Nanobody variants against a 4,5-dioxygenase

The target is a 4,5-dioxygenase from Betaproteobacteria.

Target sequence: MPLIYHAHVYFLPEQISTAETLHGVLSKTLPASCWMGDLIHREVGPHTQPMFEINFDENLLIEVRALLEAQRGGLSVLIHPELTDDVEAHTDSASWLGEELALKIYTLSRGE

Starting nanobody, numbered sequentially along the chain: QVQLQESGGGLVQAGGSLRLSCAASGRSISLYNMGWYRQAPGKEREFVATISRSGLPRYADSVKGRFTISRDNAKNTVYLQMNSLKPEDTAVYYCAASSLSSASGIRPADAVEYWGQGTQVTVSS

The predicted pose of the binder on its target:
């Protein structure tokens, strides 16, 4: 099974216009095989701010990270693999662009 | 935009098996994380199993080793194979779809975007 990565682009209410602009740019610049969700204007799961999500194959990790670093502005980004151990995915295996944000780890499971 | 219709429920003896199906229409399930939830009388709807867009399954502790979730994107269908059924598995089972990856939390019903109508599973002792 190919390894899938998630990127979460976070924004605060006062940053909605920035997030919408970035989302629009990414819809045109991300590789076609990437999946990108709509802006979520509330906290869901472990995420402590509004965000939108990108799913992509591991072979695109370098390209997607570079695009996000170039275009995110001041927005924080979490990048992590999809693992059965969701705690590991969001902690030891995660990386951040910009400011690292707190996560609600207690909402995640270790699989098994 | 996606419609979900469960089937395969029914009455079964304890220790028996059932296979639930969830046929989707309107949109491809390839766009969604899919799941099964259940609700017993007088209880809140609870998580049973999910399967990510990429096919990674997750299970509630109470069903691990007995239930198997799978998806067939070509048939636009999600399955729940339920083995070694117990009377406490008696519930209405709901198919669920969500584009949100965080649906794997301990309260995943909040992240569900689309629900099916439900199918009754009754396990007699």
């Amino acid at each position: 099974m190919p390894l899938i990565y998630h990127a979460h682009v976070y924004f605060l209410p006062e940053q909605i216009s920035t997030a919408e602009t970035l989302h629009g740019v990414l819809s045109k610049t991300l590789p076609a095989s990437c999946w990108m969700g709509d802006l979520i204007h509330r906290e869901v799961g472990p995420h402590t701010q509004p965000m939108f999500e990108i799913n992509f194959d591991e072979n695109l990790l370098i390209e997607v990270r570079a695009l996000l670093e170039a275009q995110r502005g001041g927005l924080s980004v979490l990048i992590h693999p999809e693992l059965t151990d969701d705690v590991e995915a969001h902690t030891d295996s995660a990386s951040w662009l910009g400011e690292e944000l707190a996560l609600k780890i207690y909402t995640l499971s270790r699989g098994e | 935009q996606v419609q979900l219709q469960e089937s395969g429920g029914g009455l079964v003896q304890a220790g028996g098996s059932l296979r639930l199906s969830c046929a989707a229409s309107g949109r491809s399930i390839s766009l969604y994380n899919m799941g099964w939830y259940r609700q017993a009388p007088g209880k809140e709807r609870e998580f049973v199993a999910t399967i990510s867009r990429s096919g990674l399954p997750r299970y509630a502790d109470s069903v691990k080793g007995r239930f198997t979730i799978s998806r067939d994107n070509a048939k636009n269908t999600v399955y729940l194979q339920m083995n070694s059924l117990k009377p406490e598995d008696t519930a209405v089972y709901y198919c669920a779809a969500s584009s949100l990856s965080s649906a794997s939390g301990i309260r995943p019903a909040d992240a569900v975007e689309y629900w099916g109508q439900g199918t009754q599973v009754t396990v007699s002792s």

Every structure and binding outcome here is a prediction, with no experimental measurement behind it.

What does L31M do in the binder's CDR1 loop?

Result: The mutation is predicted to be neutral. Leu31 only grazes the target's Trp35, and methionine, another hydrophobic side chain, does the same. The starting design remains the template, the best design so far on which each variant is built.

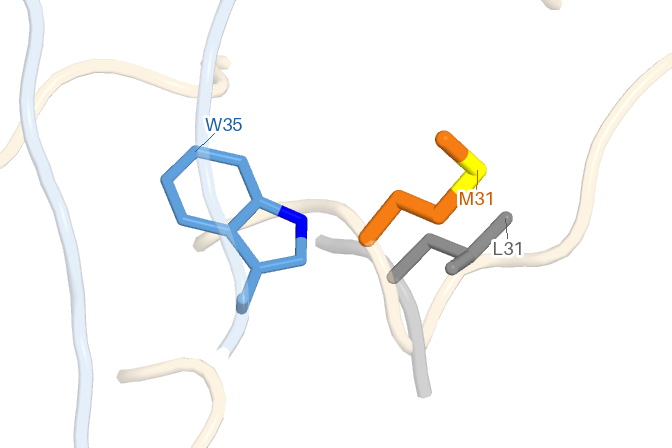
L31M beside target Trp35, with the old side chain in gray, the new one in orange and the target in blue. Dashes in these pictures mark polar contacts in a single prediction; the description keeps to bonds found in a majority of the models.

What about L56W in CDR2 with L100N and S101F in CDR3?

Result: The modelled interaction gets weaker. In the template, Leu56 rests against target Glu82 and Leu83, Leu100 meets target Ile40, and Ser101 hydrogen bonds to target Glu53. Phenylalanine cannot keep serine's side-chain bond, and asparagine is a poor partner for isoleucine, but the variant has no reliable pose, so the cause stays open.

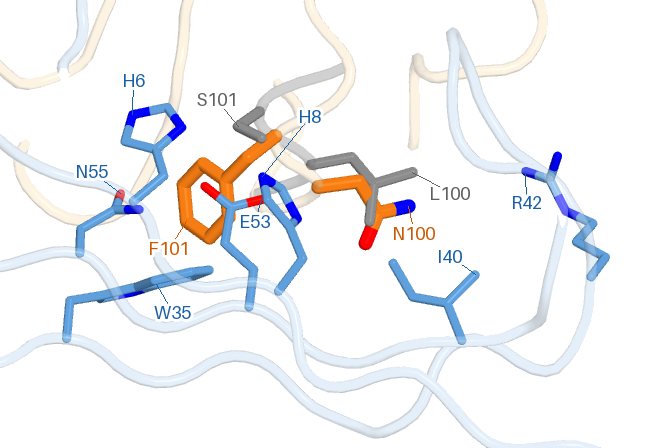
S101F and L100N laid onto the template's pose, near target Ile40, Glu53 and Asn55.

How does L100I fare alone?

Result: It is a predicted gain, and this variant becomes the template. Both leucine and isoleucine lie against the target's Ile40. Branching closer to the backbone may suit this hydrophobic spot, though the unchanged contact does not explain the difference.

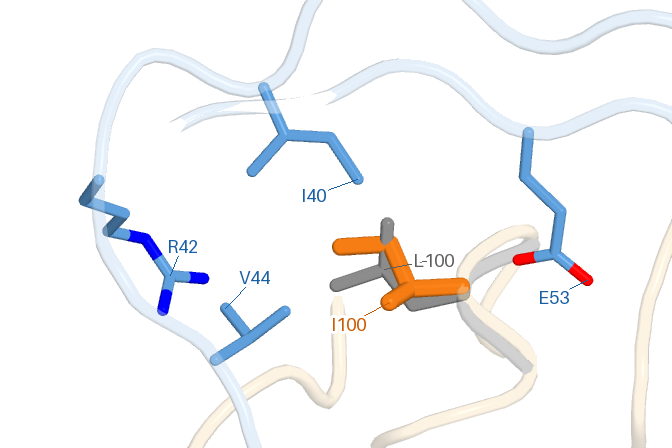
L100I among target Ile40, Arg42, Val44 and Glu53.

What happens with R58Y, S99I and I100V together?

Result: The calculation disfavors them. Binder Arg58 forms a salt bridge with target Asp86 and a hydrogen bond to the backbone of target Leu83, while Ser99 and Ile100 touch the target's Trp35 and Ile40. Losing the positive charge is a plausible cost, but the variant cannot be placed confidently and the mutations cannot be separated.

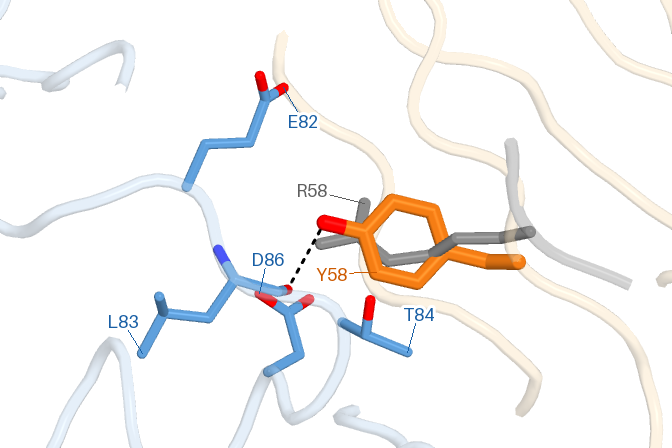
R58Y near target Glu82, Leu83, Thr84 and Asp86.

How do I100N, S102T and A111S, all in CDR3, compare?

Result: By the model, this variant is less likely to bind. The template's Ile100 and Ala111 sit against target Ile40 and Val44, and its Ser102 hydrogen bonds to target His47. No dependable pose emerges, but putting polar groups against those hydrophobic target residues may be unfavorable.

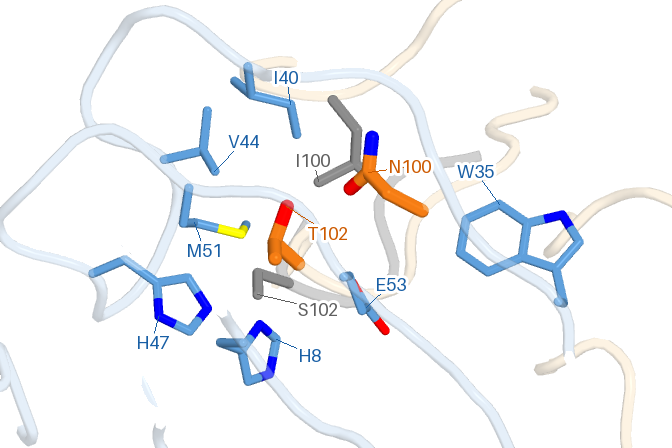
S102T and I100N with target Ile40, Val44, His47 and Glu53.

What follows from L31W, R53K and G55D?

Result: A large predicted loss. Binder Arg53 lies against target Trp35, pairs with target Glu53 and hydrogen bonds to target Asn55, whereas the binder's Leu31 and Gly55 make little or no contact. Lysine keeps the charge but lacks arginine's flat, hydrogen-bonding head. That could matter, as could the added bulk and acid nearby, and there is no trustworthy pose to decide.

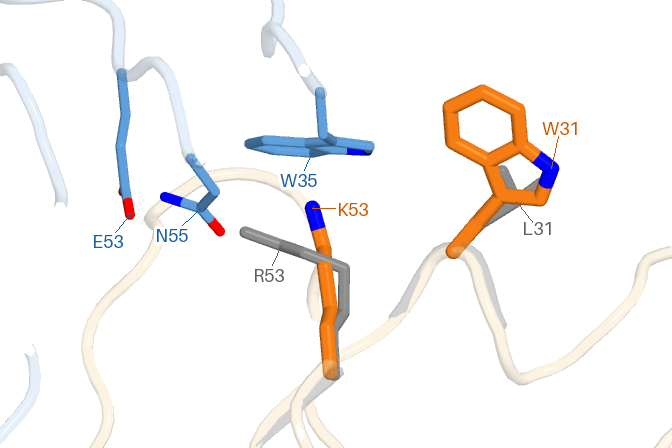
R53K and L31W laid onto the template's pose, beside target Trp35, Glu53 and Asn55.

What does the single CDR2 mutation S52K do?

Result: It is predicted to be strongly deleterious. Ser52 hydrogen bonds to the target's Glu82. Lysine might seem a natural partner for that acid, yet the model no longer settles on a binding pose. The position probably has room only for a short side chain.

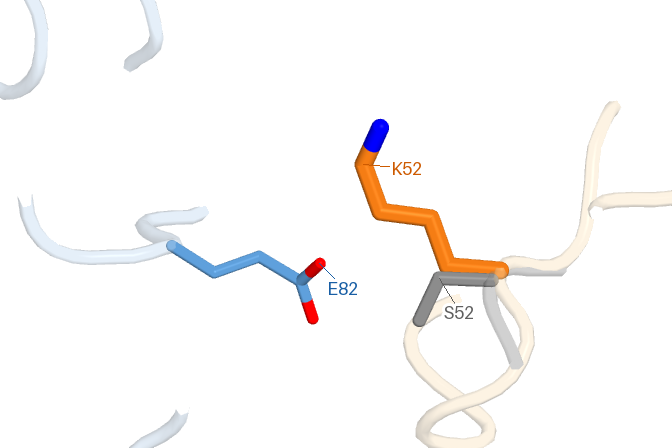
S52K next to target Glu82.

And R53H with S54L and I100Y?

Result: The modelled interaction weakens. His53 still touches target Trp35 and Asn55 but lacks arginine's salt bridge and hydrogen bond. Leu54 gives up serine's contacts with target Ile4 and Glu82, while Tyr100 spreads over target Ile40, Val44, His47 and Met51.

The binder also shifts, gaining bonds from CDR1 to target Asp38 and Trp35 as its Ser52 and Leu56 let go of target Glu82. The new contacts apparently fail to make up for the loosened CDR2.

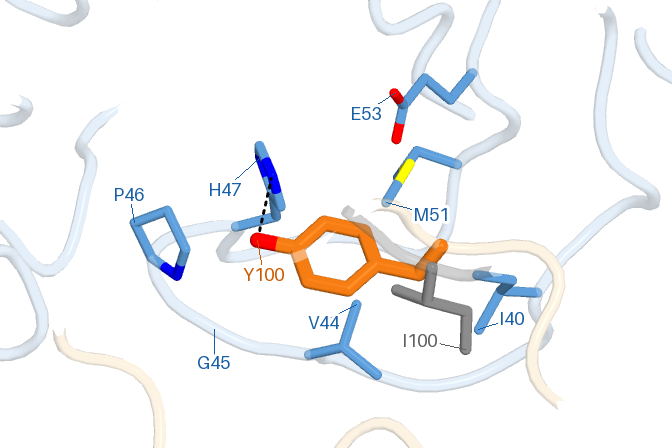
I100Y among target Ile40, Val44, His47 and Met51.

Where does the combination of S52Y, L56I and I106L land?

Result: It is heavily disfavored by the calculation. In the template, Ser52 and Leu56 both engage target Glu82, and Ile106 rests on target Gly45. The variant's placement is uncertain. Crowding at position 52 would fit the S52K outcome, although the other mutations may contribute.

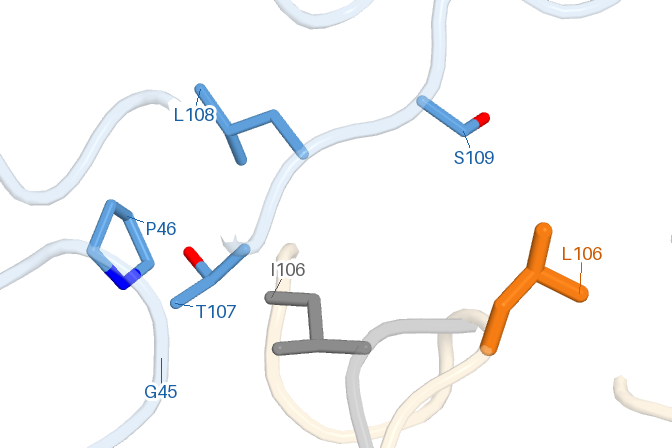
I106L near target Gly45, Pro46, Thr107 and Leu108.

What does an acid in CDR1, L31D, do?

Result: The modelled interaction gets much stronger, and Asp31 joins Ile100 in the template. Where leucine only brushed the target's Trp35, aspartate forms a hydrogen bond with it. Tryptophan is largely hydrophobic, but its ring NH can donate to a carboxylate. Since methionine was neutral here, a polar partner seems to be what helps.

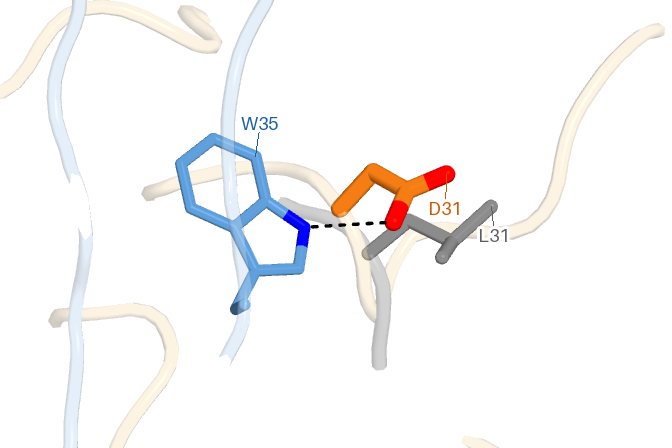
L31D beside target Trp35.

With Asp31 in place, what is the effect of going back with I100L?

Result: A predicted loss. Ile100 now reaches both Ile40 and Val44 on the target, while leucine keeps only Ile40. This agrees with the earlier comparison and suggests that isoleucine fills the patch better in this pose.

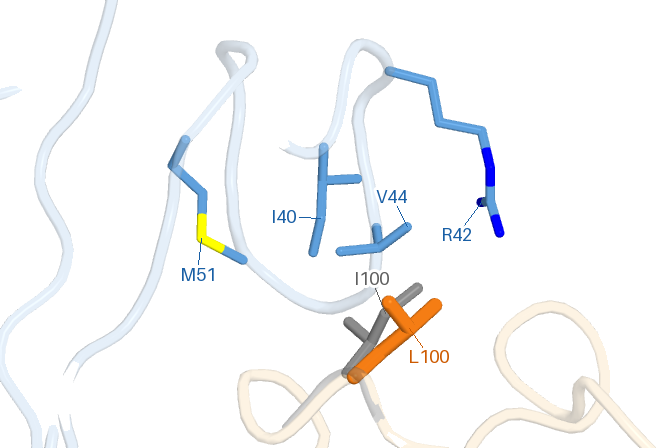
I100L with target Ile40, Arg42, Val44 and Met51.

What if I100L comes with S101G and E113D?

Result: The set is predicted to be deleterious. Leu100 touches target Val44 but loses target Ile40. Gly101 keeps the backbone hydrogen bond to target Glu53 without serine's side-chain bond, and Asp113 merely skims target Arg42, where glutamate had no steady contact. The thinner contacts at 100 and 101 may account for the loss.

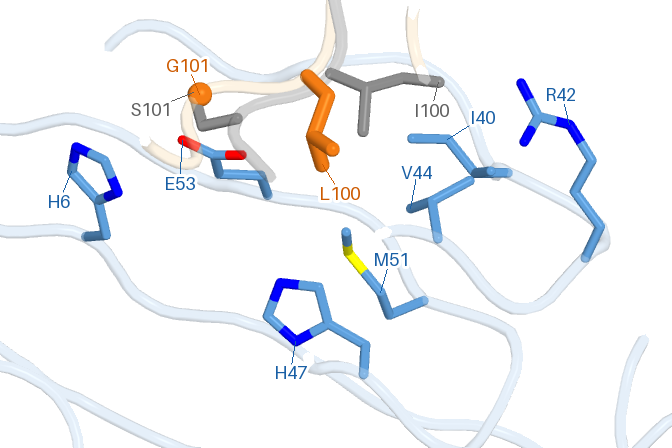
I100L and S101G near target Ile40, Val44 and Glu53.

How does I100Y do without other mutations?

Result: The model makes it less likely to bind. Tyrosine retains the contact with target Val44 but not target Ile40, and the binder's framework residue Lys64 loses a hydrogen bond to the backbone of target Glu112. The larger ring appears to fit less well than isoleucine.

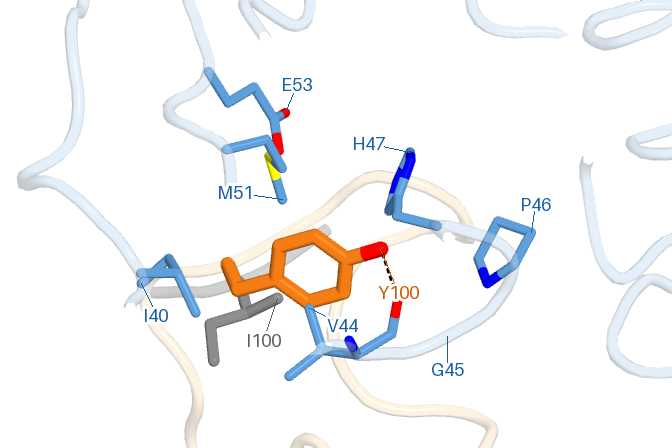
I100Y with target Ile40, Val44, Pro46 and His47.

What if I100L and S101G are joined by N33A in CDR1?

Result: This variant is favored by the calculation and becomes the template. Neither Asn33 nor Ala33 makes steady contact with the target, but the pose shifts. Leu100 lies against target Val44 and His47, Ser99 picks up target Ile40, and the backbones of Gly101 and Ser102 bond to target Glu53. Binder Arg53 loses its salt bridge, and Ser54 and Lys64 stop resting on target Ile4 and Glu112.

The same CDR3 pair was disfavored alongside E113D, so context matters. Alanine and glycine may let the loops settle differently, but no variant isolates N33A.

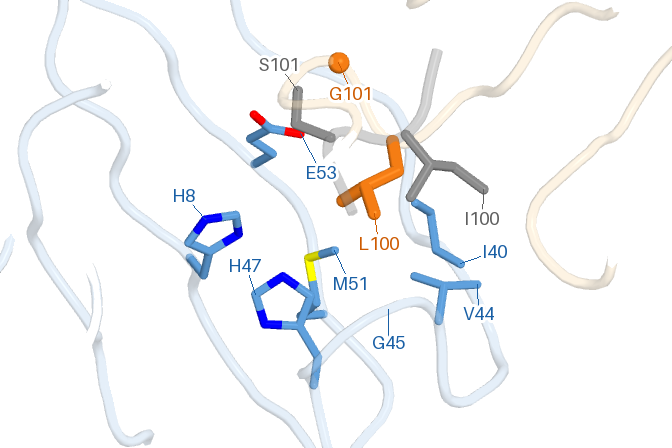
I100L and S101G among target Ile40, Val44, His47 and Glu53.

What comes of L100W, S104R and G105H?

Result: The modelled interaction gets much weaker. Trp100 covers more of the target than leucine, including Ile40, Pro46 and Met51, and hydrogen bonds to target Glu53. Arg104 trades serine's contact with target Pro46 and hydrogen bond to target Asp86 for a salt bridge with that aspartate. His105, like glycine, makes only glancing contact.

Elsewhere, binder Arg58 and Ser99 lose their packing against target Asp86 and Ile40. The added bulk may strain the loop, but the contacts alone do not explain so large a drop.

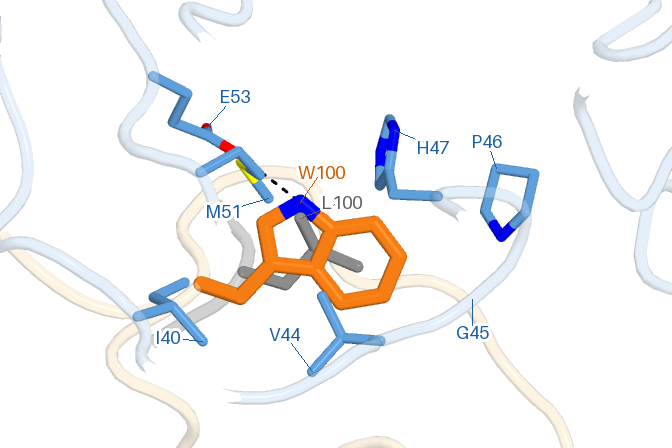
L100W among target Ile40, Val44, Pro46, His47, Met51 and Glu53.

What does S99V change?

Result: It is predicted to be neutral, so Ser99 stays. Both residues sit against the target's Ile40, and the extra hydrophobic surface brings no evident benefit.

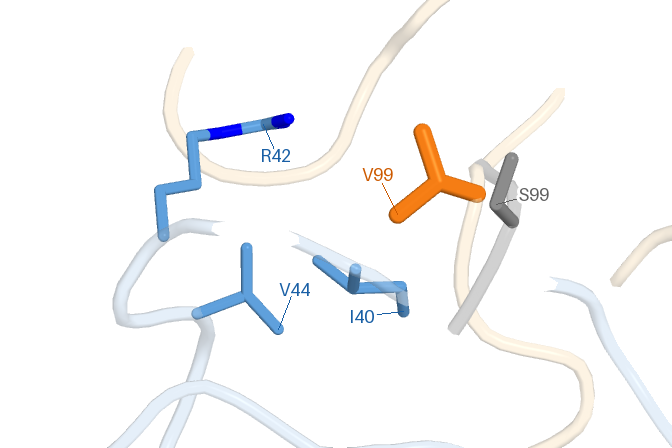
S99V near target Ile40, Arg42 and Val44.

The best design overall differs from the start by L31D, N33A and S101G, with position 100 back at leucine. By the model, it is far more likely to bind than the start, and its interface is confidently predicted.

Final sequence: QVQLQESGGGLVQAGGSLRLSCAASGRSISDYAMGWYRQAPGKEREFVATISRSGLPRYADSVKGRFTISRDNAKNTVYLQMNSLKPEDTAVYYCAASSLGSASGIRPADAVEYWGQGTQVTVSS

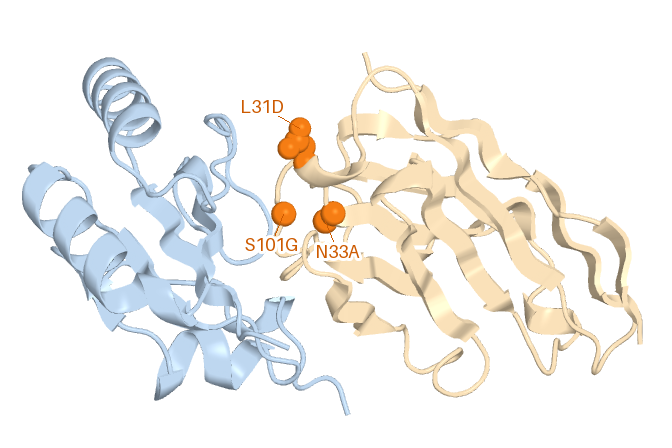
The final complex, with the target in pale blue, the binder in pale orange and the side chains changed from the start as orange spheres.

Against this target, the predictions favor a hydrogen-bond acceptor, aspartate, at binder position 31 facing target Trp35. In CDR2 they favor small, polar Ser52 and Ser54 bonding to target Glu82, with Leu56 resting on it. Arginines flank these, Arg53 reaching target Trp35 and Asn55, and Arg58 reaching target Leu83 and Asp86. Apart from Ser52, these CDR2 preferences rest on combined mutations and are less certain.

In CDR3, the model prefers a medium aliphatic side chain at 100 for the patch around target Val44, isoleucine or leucine depending on its neighbors. Serine or valine serves at 99, and the backbone at 101 and 102 holds target Glu53. Binder Ser104, Asp110 and Ala111 complete the interface at target Asp86, Arg42 and Val44. The calculations argue against long or bulky residues at 52, aromatic rings at 100, and combinations that replace the CDR2 arginines or crowd CDR3, even when they add contacts.